A minibinder for a PBP domain-containing protein from Marinobacter

The target is a PBP domain-containing protein from Marinobacter, and the sequence used may be just one domain of it. The site spans helices and neighbouring loops, mixing hydrophobic side chains with polar and basic ones. The binder is a helical protein of 87 residues.

Target sequence: MDRVNRGYFRRRFRTLTLAALLSFAQPLFSAPKVILNNDADITRLDSASLTQIFAMQIRKWPNGLAIQVFTLPSENDLHREFVVNRLHIQAHQLDRIWNRMLFTGTGKAPAVVNSQAEMVEMIQSTPGAIGYTSADYPTGSIVTLGDKEQ

Starting binder: DEEEFKEDIEQFFNGSFSLYLVKLEDENDVDEEELEEKLEEAREKAFSHVVEYFYLNLGEDYEKIIEIAKELFEKVSEKYKEEFLSQ

Here is the predicted structure of the unmutated complex.
């Protein structure tokens, strides 16, 4: 039996509707981009790897550095767009994965940031960090991974 | 080092188990009679993903992977049943 996260369910449903409206205002091929701290030493990640990372399945980059996952809040439109378009699951499914890991004591949820500016700052300052921004958000010299990689 | 390897496998297994299970839960109304079947499917998928990732992709020691994964196989189901039955 799921614990009740009443705000989560209602906000997701309404936010999906809102995200569809916002999608009409965005270029059809501008999916959110993945950003990485340079120390991760990664040049490409496929969708399966991204899902494993954001579902908190894997703990380390190939070079041994710990993975530090950052997300926007679950009700955020960019977050939902990222999860659907890059991870190919629904945001509520990802939330259930995280909540189950916390409830059973078998893992932890990602750290939450509250803006794209904060996301960029945390990715730049945190070894092993991974997160995302909208396709056109300025990220400077941060490593970015395209949305067409397999 | 060996303790860290076990933790890596445990987290991967649990995450993979959860990922598979949420997809099954969304596709069907799960009742108590179907719970054991769904848990078995999720465990088998998580077990296969552990072998694929750690053995086939990373080349880690197969026998160590299997030993750890078998220990997790039953334990994860019991934690989920406790979650399901505790409201």
């Amino acid at each position: 039996m799921d614990r009740v996260n009443r705000g989560y369910f209602r906000r997701r449903f309404r936010t999906l509707t809102l995200a569809a409206l916002l999608s009409f205002a965005q270029p059809l091929f501008s999916a959110p981009k993945v950003i990485l701290n340079n120390d991760a030493d990664i040049t490409r990640l496929d969708s399966a790897s991204l899902t494993q990372i954001f579902a908190m399945q894997i703990r380390k980059w190939p070079n041994g550095l710990a993975i530090q996952v950052f997300t926007l809040p679950s009700e955020n439109d960019l977050h939902r767009e990222f999860v659907v378009n890059r991870l190919h699951i629904q945001a509520h499914q990802l939330d259930r994965i995280w909540n189950r890991m916390l409830f059973t004591g078998t893992g932890k949820a990602p750290a939450v940031v509250n803006s794209q500016a904060e996301m960029v700052e945390m990715i730049q300052s945190t070894p092993g960090a991974i997160g995302y921004t909208s396709a056109d958000y300025p990220t400077g010299s941060i490593v970015t991974l395209g949305d067409k990689e397999q | 080092d060996e303790e860290e390897f076990k933790e890596d496998i445990e987290q991967f297994f649990n995450g993979s188990f959860s990922l598979y299970l949420v997809k099954l839960e969304d596709e069907n109304d799960v009742d108590e009679e179907e719970l054991e079947e769904k848990l078995e499917e999720a465990r088998e998928k998580a077990f296969s993903h552990v072998v694929e990732y750690f053995y086939l992709n990373l080349g880690e020691d197969y026998e160590k992977i299997i030993e750890i994964a078998k220990e997790l196989f039953e334990k994860v189901s019991e934690k989920y049943k406790e979650e399901f039955l505790s409201q």

Every verdict on binding comes from a predicted complex, so structures and outcomes alike are computed, not measured. Each step edits the baseline, the best design so far. Edited residues always belong to the binder, and the partners they touch to the target.

The first step combines Asp8Gln, Phe12Tyr, Ser18Glu and Leu19Ile in the binder's first helix. Asp8 forms salt bridges with the target's Arg59 and Lys60, Phe12 lies against Gln52, Gln57 and Ile58, Ser18 grazes Ile97 and Arg100, and Leu19 touches Thr51, Ile89 and Ile97. With these in place, the binder is predicted to bind better, and this becomes the baseline. The pose shifts: Tyr12 hydrogen-bonds to Ser49 and Gln52, Ile19 settles against Thr51, Gln52 and Ala55, Glu18 grazes Gln57, and Gln8 has no lasting partner. The binder's second helix gains contacts with the target's Asp46 and Ala48. The new tyrosine hydroxyl may help anchor this pose, but no single edit can take the credit.

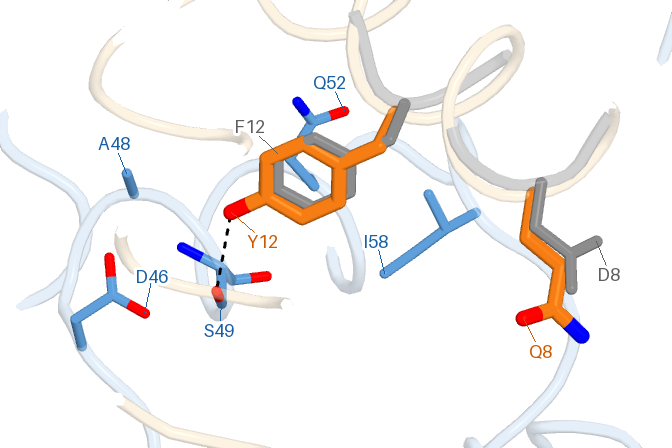
Phe12Tyr and Asp8Gln, with the target's Ser49, Gln52 and Ile58; old side chains are gray, new ones orange and target residues blue. Dashes in these pictures mark polar contacts in a single prediction; a bond that most other predictions lack is treated as absent in the text.

Next come Tyr12Gln and Ile19His, replacing the ring against Ser49, Gln52 and Ile58 and the branched side chain against Thr51, Gln52 and Ala55. Predicted affinity falls sharply, and the baseline stays. The binder can no longer be placed reliably, perhaps because both edits put polar groups where nonpolar surface supported the interface.

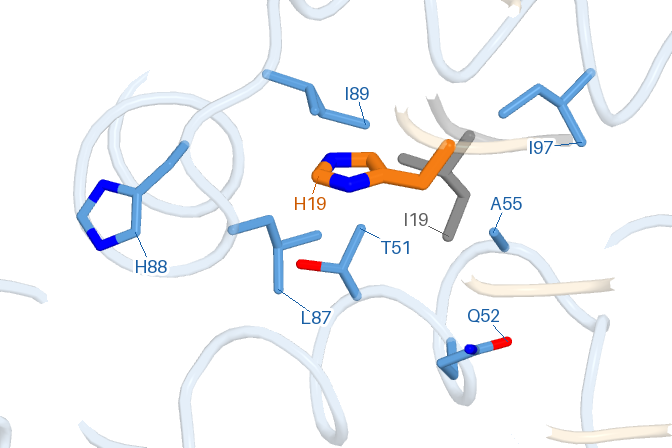
Ile19His laid onto the baseline pose, with the target's Thr51, Gln52 and Ala55.

Val22Tyr changes a residue that nestles against Gln93, Arg96 and Ile97, its backbone hydrogen-bonded to Arg96. Modelled affinity is greatly reduced, and the edit is dropped. Tyr22 keeps the hydrogen bond and Ile97, and reaches Arg100, but gives up packing with Gln93 and Arg96; binder Ile19 also loses the target's Ala55. The ring is probably too large to sit where valine does.

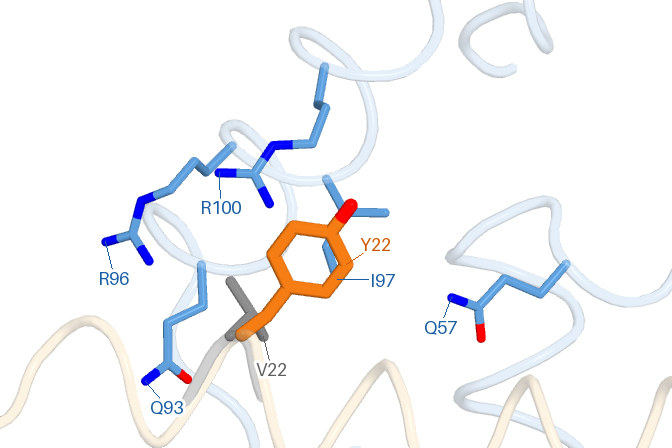
Val22Tyr, with the target's Gln93, Arg96, Ile97 and Arg100.

Glu25Pro replaces the acid that pairs with the target's Arg96 and Arg100. From what the model says, this likely diminishes binding severely, so Glu25 stays. No dependable pose emerges. Proline removes the charge and lacks the backbone NH a helix uses, and either could be responsible.

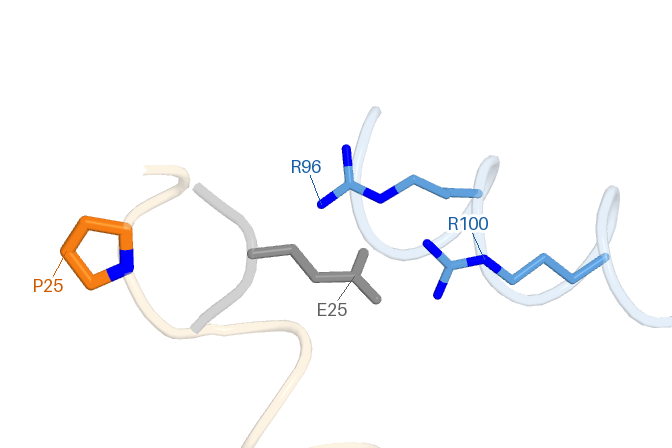
Glu25Pro laid onto the baseline pose, with the target's Arg96 and Arg100.

The following step makes Gly15Ser, Val22Ser, Lys23Asn and Asp26Asn. Gly15 skims Gln52 and Gln57, and Val22 sits by Ile97. Lys23 touches Ile89 and hydrogen-bonds to the His88 backbone, while Asp26 hydrogen-bonds to His92 and Gln93 and pairs with Arg96. The prediction classes this mutant as strongly affinity-reducing, and it is set aside. Its placement is uncertain; losing hydrophobic packing and a salt bridge together is a plausible cause.

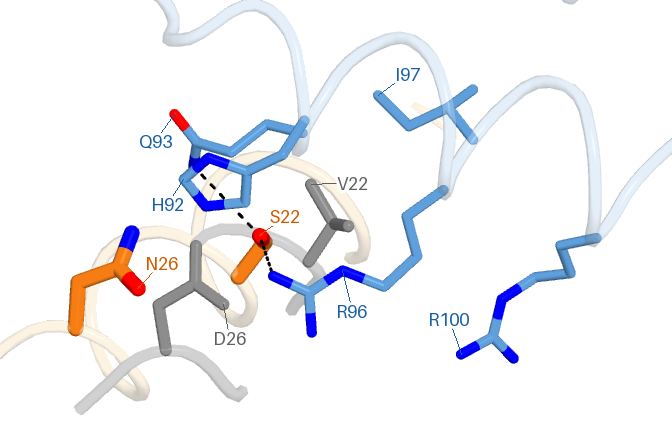
Val22Ser and Asp26Asn, with the target's His92, Gln93, Arg96 and Ile97.

Val22Ala and Tyr53Phe trim the valine against Gln93, Arg96 and Ile97, and a second-helix tyrosine touching Ser49. Against the baseline, the pair is predicted to make a poorer binder, and neither is kept. Phe53 touches Leu45, Ser49, Ile58 and Pro62, but Ala22 retains only Ile97 and the backbone bond to Arg96. Alanine may underfill its space, though the missing hydroxyl at position 53 could also matter.

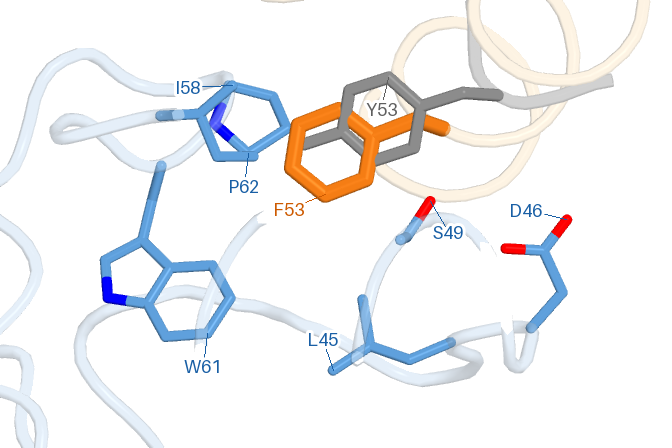
Tyr53Phe, with the target's Leu45, Ser49, Ile58 and Pro62.

Ser48Gly alters a second-helix residue with no persistent target contact. The binder is expected to bind about as well as before, and the baseline keeps its serine. Glycine finds no partner either, consistent with a position that contributes little to the interface.

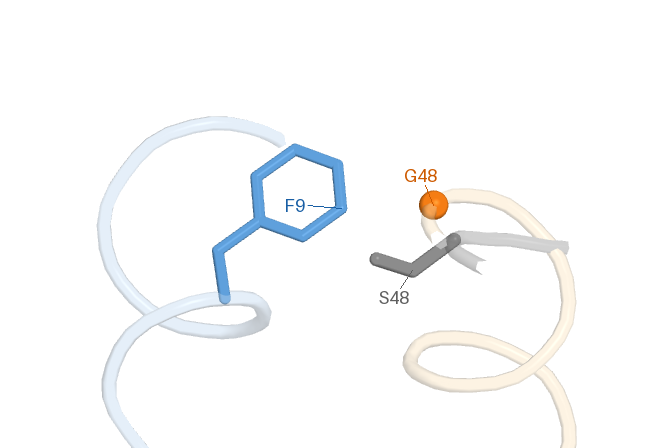
Ser48Gly, with the target's Phe9.

Phe5Leu, near the start of the first helix, also changes a residue without a regular partner on the target. Computed affinity rises, and Leu5 joins the baseline. Leucine makes no lasting contact either, so the contacts do not explain the gain.

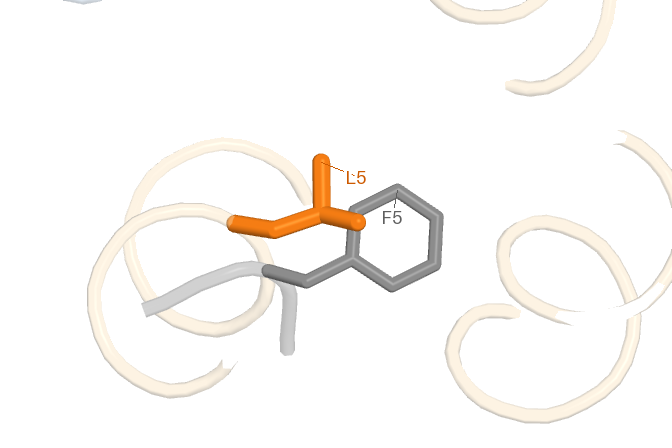
Phe5Leu, with no target residue close enough to be drawn.

Then come Glu25Leu, Asp26Asn, Glu52Asp and Leu58Phe. Glu25 and Asp26 share the target's Arg96, with Glu25 also reaching Arg100; Glu52 lies near the like-charged Asp46, and Leu58 rests on Pro62. Predicted affinity is much reduced, and the baseline stands. The model cannot settle on a pose. Neutralising both acids that face the arginines is the likeliest cause, although the other edits may contribute.

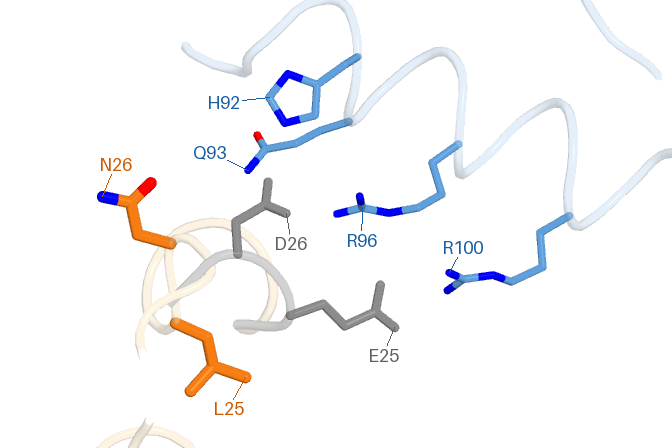
Asp26Asn and Glu25Leu laid onto the baseline pose, with the target's His92, Gln93, Arg96 and Arg100.

Tyr12Asn, Ile19Leu, Val22Leu and Tyr53Gln follow. Tyr12 holds Ser49, Gln52 and Ile58, Ile19 lies by Thr51 and Ala55, and Val22 meets Gln93 and Ile97. In the current baseline, Tyr53 itself covers Leu45, Ser49, Ile58 and Pro62. The model suggests that these edits greatly diminish binding, and none is retained. There is no trustworthy pose to inspect, but exchanging both rings for amides probably leaves the target's Ile58 poorly covered.

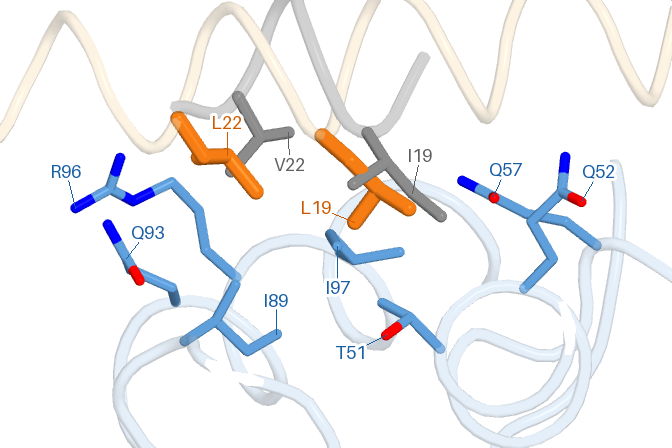
Ile19Leu and Val22Leu, with the target's Thr51, Gln52, Gln93 and Ile97.

His49Gln replaces a binder histidine that hydrogen-bonds to the target's Asp46 and leans on Ala48. The prediction classes it as affinity-enhancing, and it is carried forward. Gln49 keeps Ala48 but loses the hydrogen bond, while binder Val22 regains packing with the target's Arg96. A flexible side chain may let the helices seat more comfortably, though the contacts offer only a weak explanation.

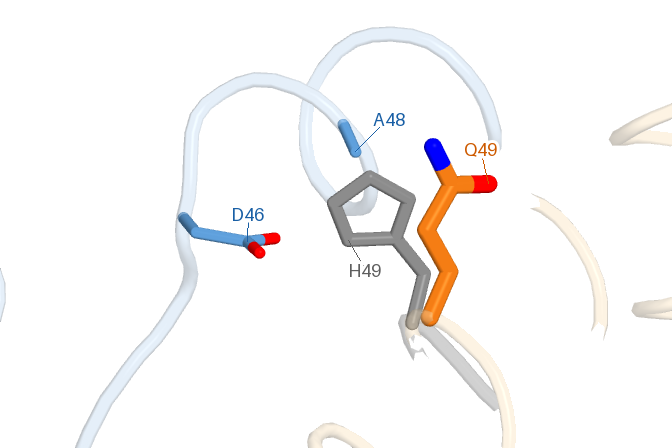
His49Gln, with the target's Asp46 and Ala48.

The next step joins Gln11Arg, Ile19Met, Val22Tyr and Tyr53Glu. Gln11 touches Ile58 and Arg59 and hydrogen-bonds to the latter's backbone; Ile19 meets Thr51, Gln52 and Gln57, Val22 sits against Gln93, Arg96 and Ile97, and Tyr53 covers Leu45 and Ile58. The result is predicted to be a far poorer binder and is discarded. No convincing complex forms in the model. Val22Tyr was already costly alone, and an arginine near Arg59 or an acid against hydrophobic residues could add to the damage.

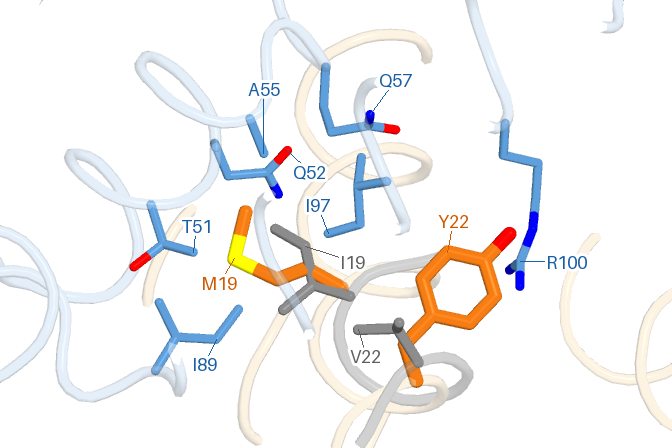
Val22Tyr and Ile19Met laid onto the baseline pose, with the target's Thr51, Gln52, Ile97 and Arg100.

Val22Asp and Glu25Leu swap the character of two positions, the valine beside Ile97 and the acid bridging Arg96 and Arg100. With both in place, the binder is expected to bind much worse, so the baseline holds. Asp22 does form a salt bridge with Arg96, but loses valine's packing, and Leu25 finds no stable partner. Binder Ser16, Lys23 and Asp26 also lose contacts with the target's Gln52, Ile89 and Gln93, respectively. Apparently a relocated charge cannot replace the original arrangement.

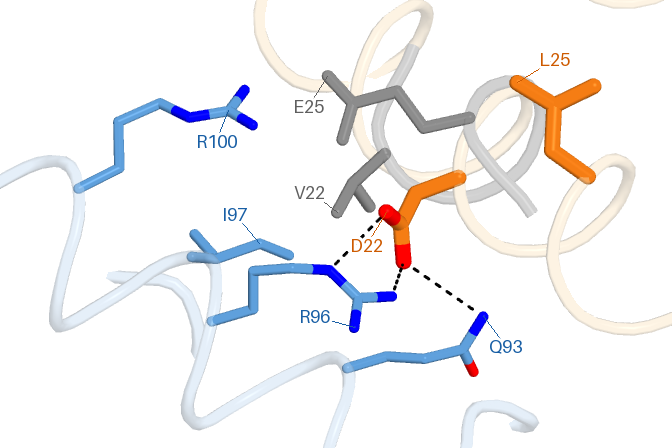
Val22Asp and Glu25Leu, with the target's Gln93, Arg96, Ile97 and Arg100.

Leu56His and Asn57Ile lie in the second helix, facing a target loop. Leu56 brushes Thr43 and Arg44, while Asn57 touches Ile42 and hydrogen-bonds to the backbone of Thr43 and Arg44. Modelled affinity rises, and both enter the baseline. His56 only grazes Arg44, but Ile57 lies along Arg44, Leu45 and Asp46. Binder Tyr12 regains a hydrogen bond to the target's Ser49 backbone, and Tyr53 loses Pro62. Nonpolar packing may suit this loop better than asparagine's hydrogen bonds, although the edits are not tested separately.

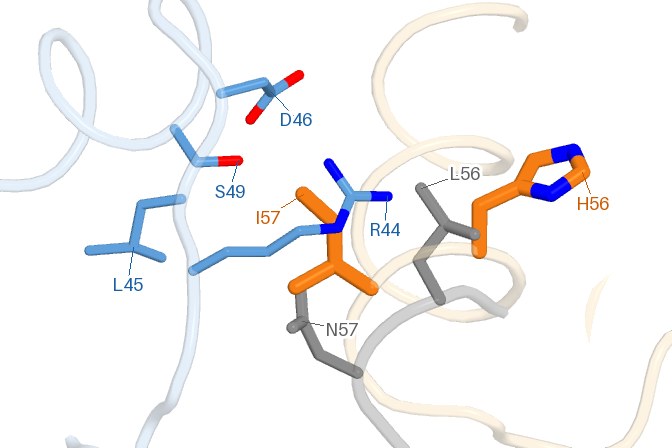
Asn57Ile and Leu56His, with the target's Arg44, Leu45 and Asp46.

Gly15Asp, Glu25Asp, Tyr53Ser and Leu58Met come together. Gly15 passes close to Gln52 and Gln57, Glu25 pairs with Arg96 and Arg100, Tyr53 covers Leu45, Ser49 and Ile58, and Leu58 touches Pro62. Predicted affinity is heavily reduced, and the set is rejected. The pose is unresolved, so crowding at position 15, a shorter acid at 25 and the lost ring at 53 all remain possible causes.

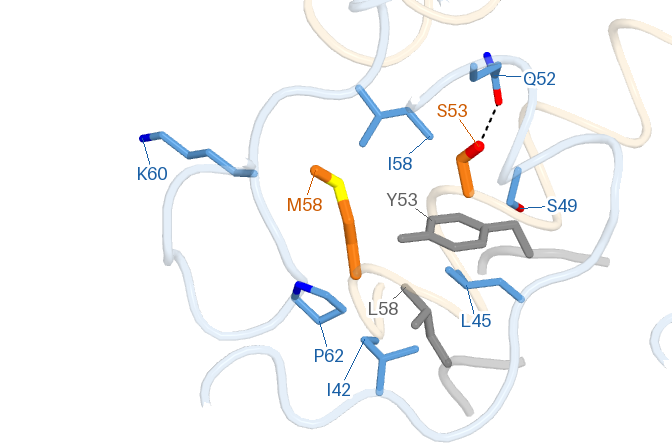
Tyr53Ser and Leu58Met, with the target's Leu45, Ser49, Ile58 and Pro62.

Gln49Asn shortens the binder side chain resting on the target's Ala48. According to the model, it likely diminishes binding, and Gln49 stays. Asn49 still touches Ala48, so the contacts leave the loss unexplained; asparagine's weaker preference for helices is one possibility.

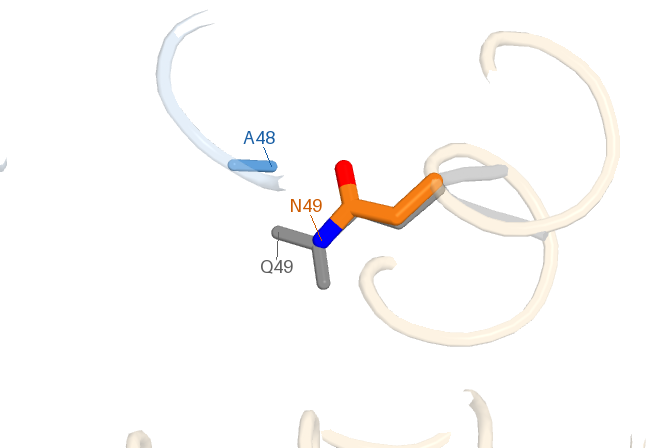
Gln49Asn, with the target's Ala48.

The best design carries Phe5Leu, Asp8Gln, Phe12Tyr, Ser18Glu, Leu19Ile, His49Gln, Leu56His and Asn57Ile. It is predicted to bind far better than the start, with a confidently modelled interface.

Final binder: DEEELKEQIEQYFNGSFEIYLVKLEDENDVDEEELEEKLEEAREKAFSQVVEYFYHILGEDYEKIIEIAKELFEKVSEKYKEEFLSQ

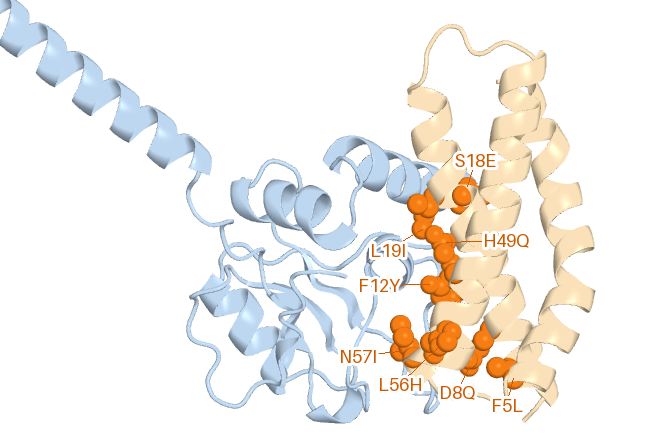
The final complex, with the target pale blue, the binder pale orange and side chains that differ from the start as orange spheres.

For this target, the predictions favor binder tyrosines at 12 and 53 around the target's Ser49 and Ile58, and compact, branched hydrophobic residues at 19 and 22, facing Thr51 and Ile97 respectively. They favor binder Glu25 and Asp26 opposite the target's arginines, Arg96 for both and Arg100 for the glutamate. On the binder's second helix they prefer glutamine at 49 against the target's Ala48, and isoleucine at 57, introduced with histidine at 56, along the Arg44 to Asp46 loop. They disfavor a bulky ring at 22 and proline at 25. On the less certain evidence of combined edits, they also argue against shrinking or charging position 22, neutralising the acids, and trading either tyrosine for a smaller polar side chain.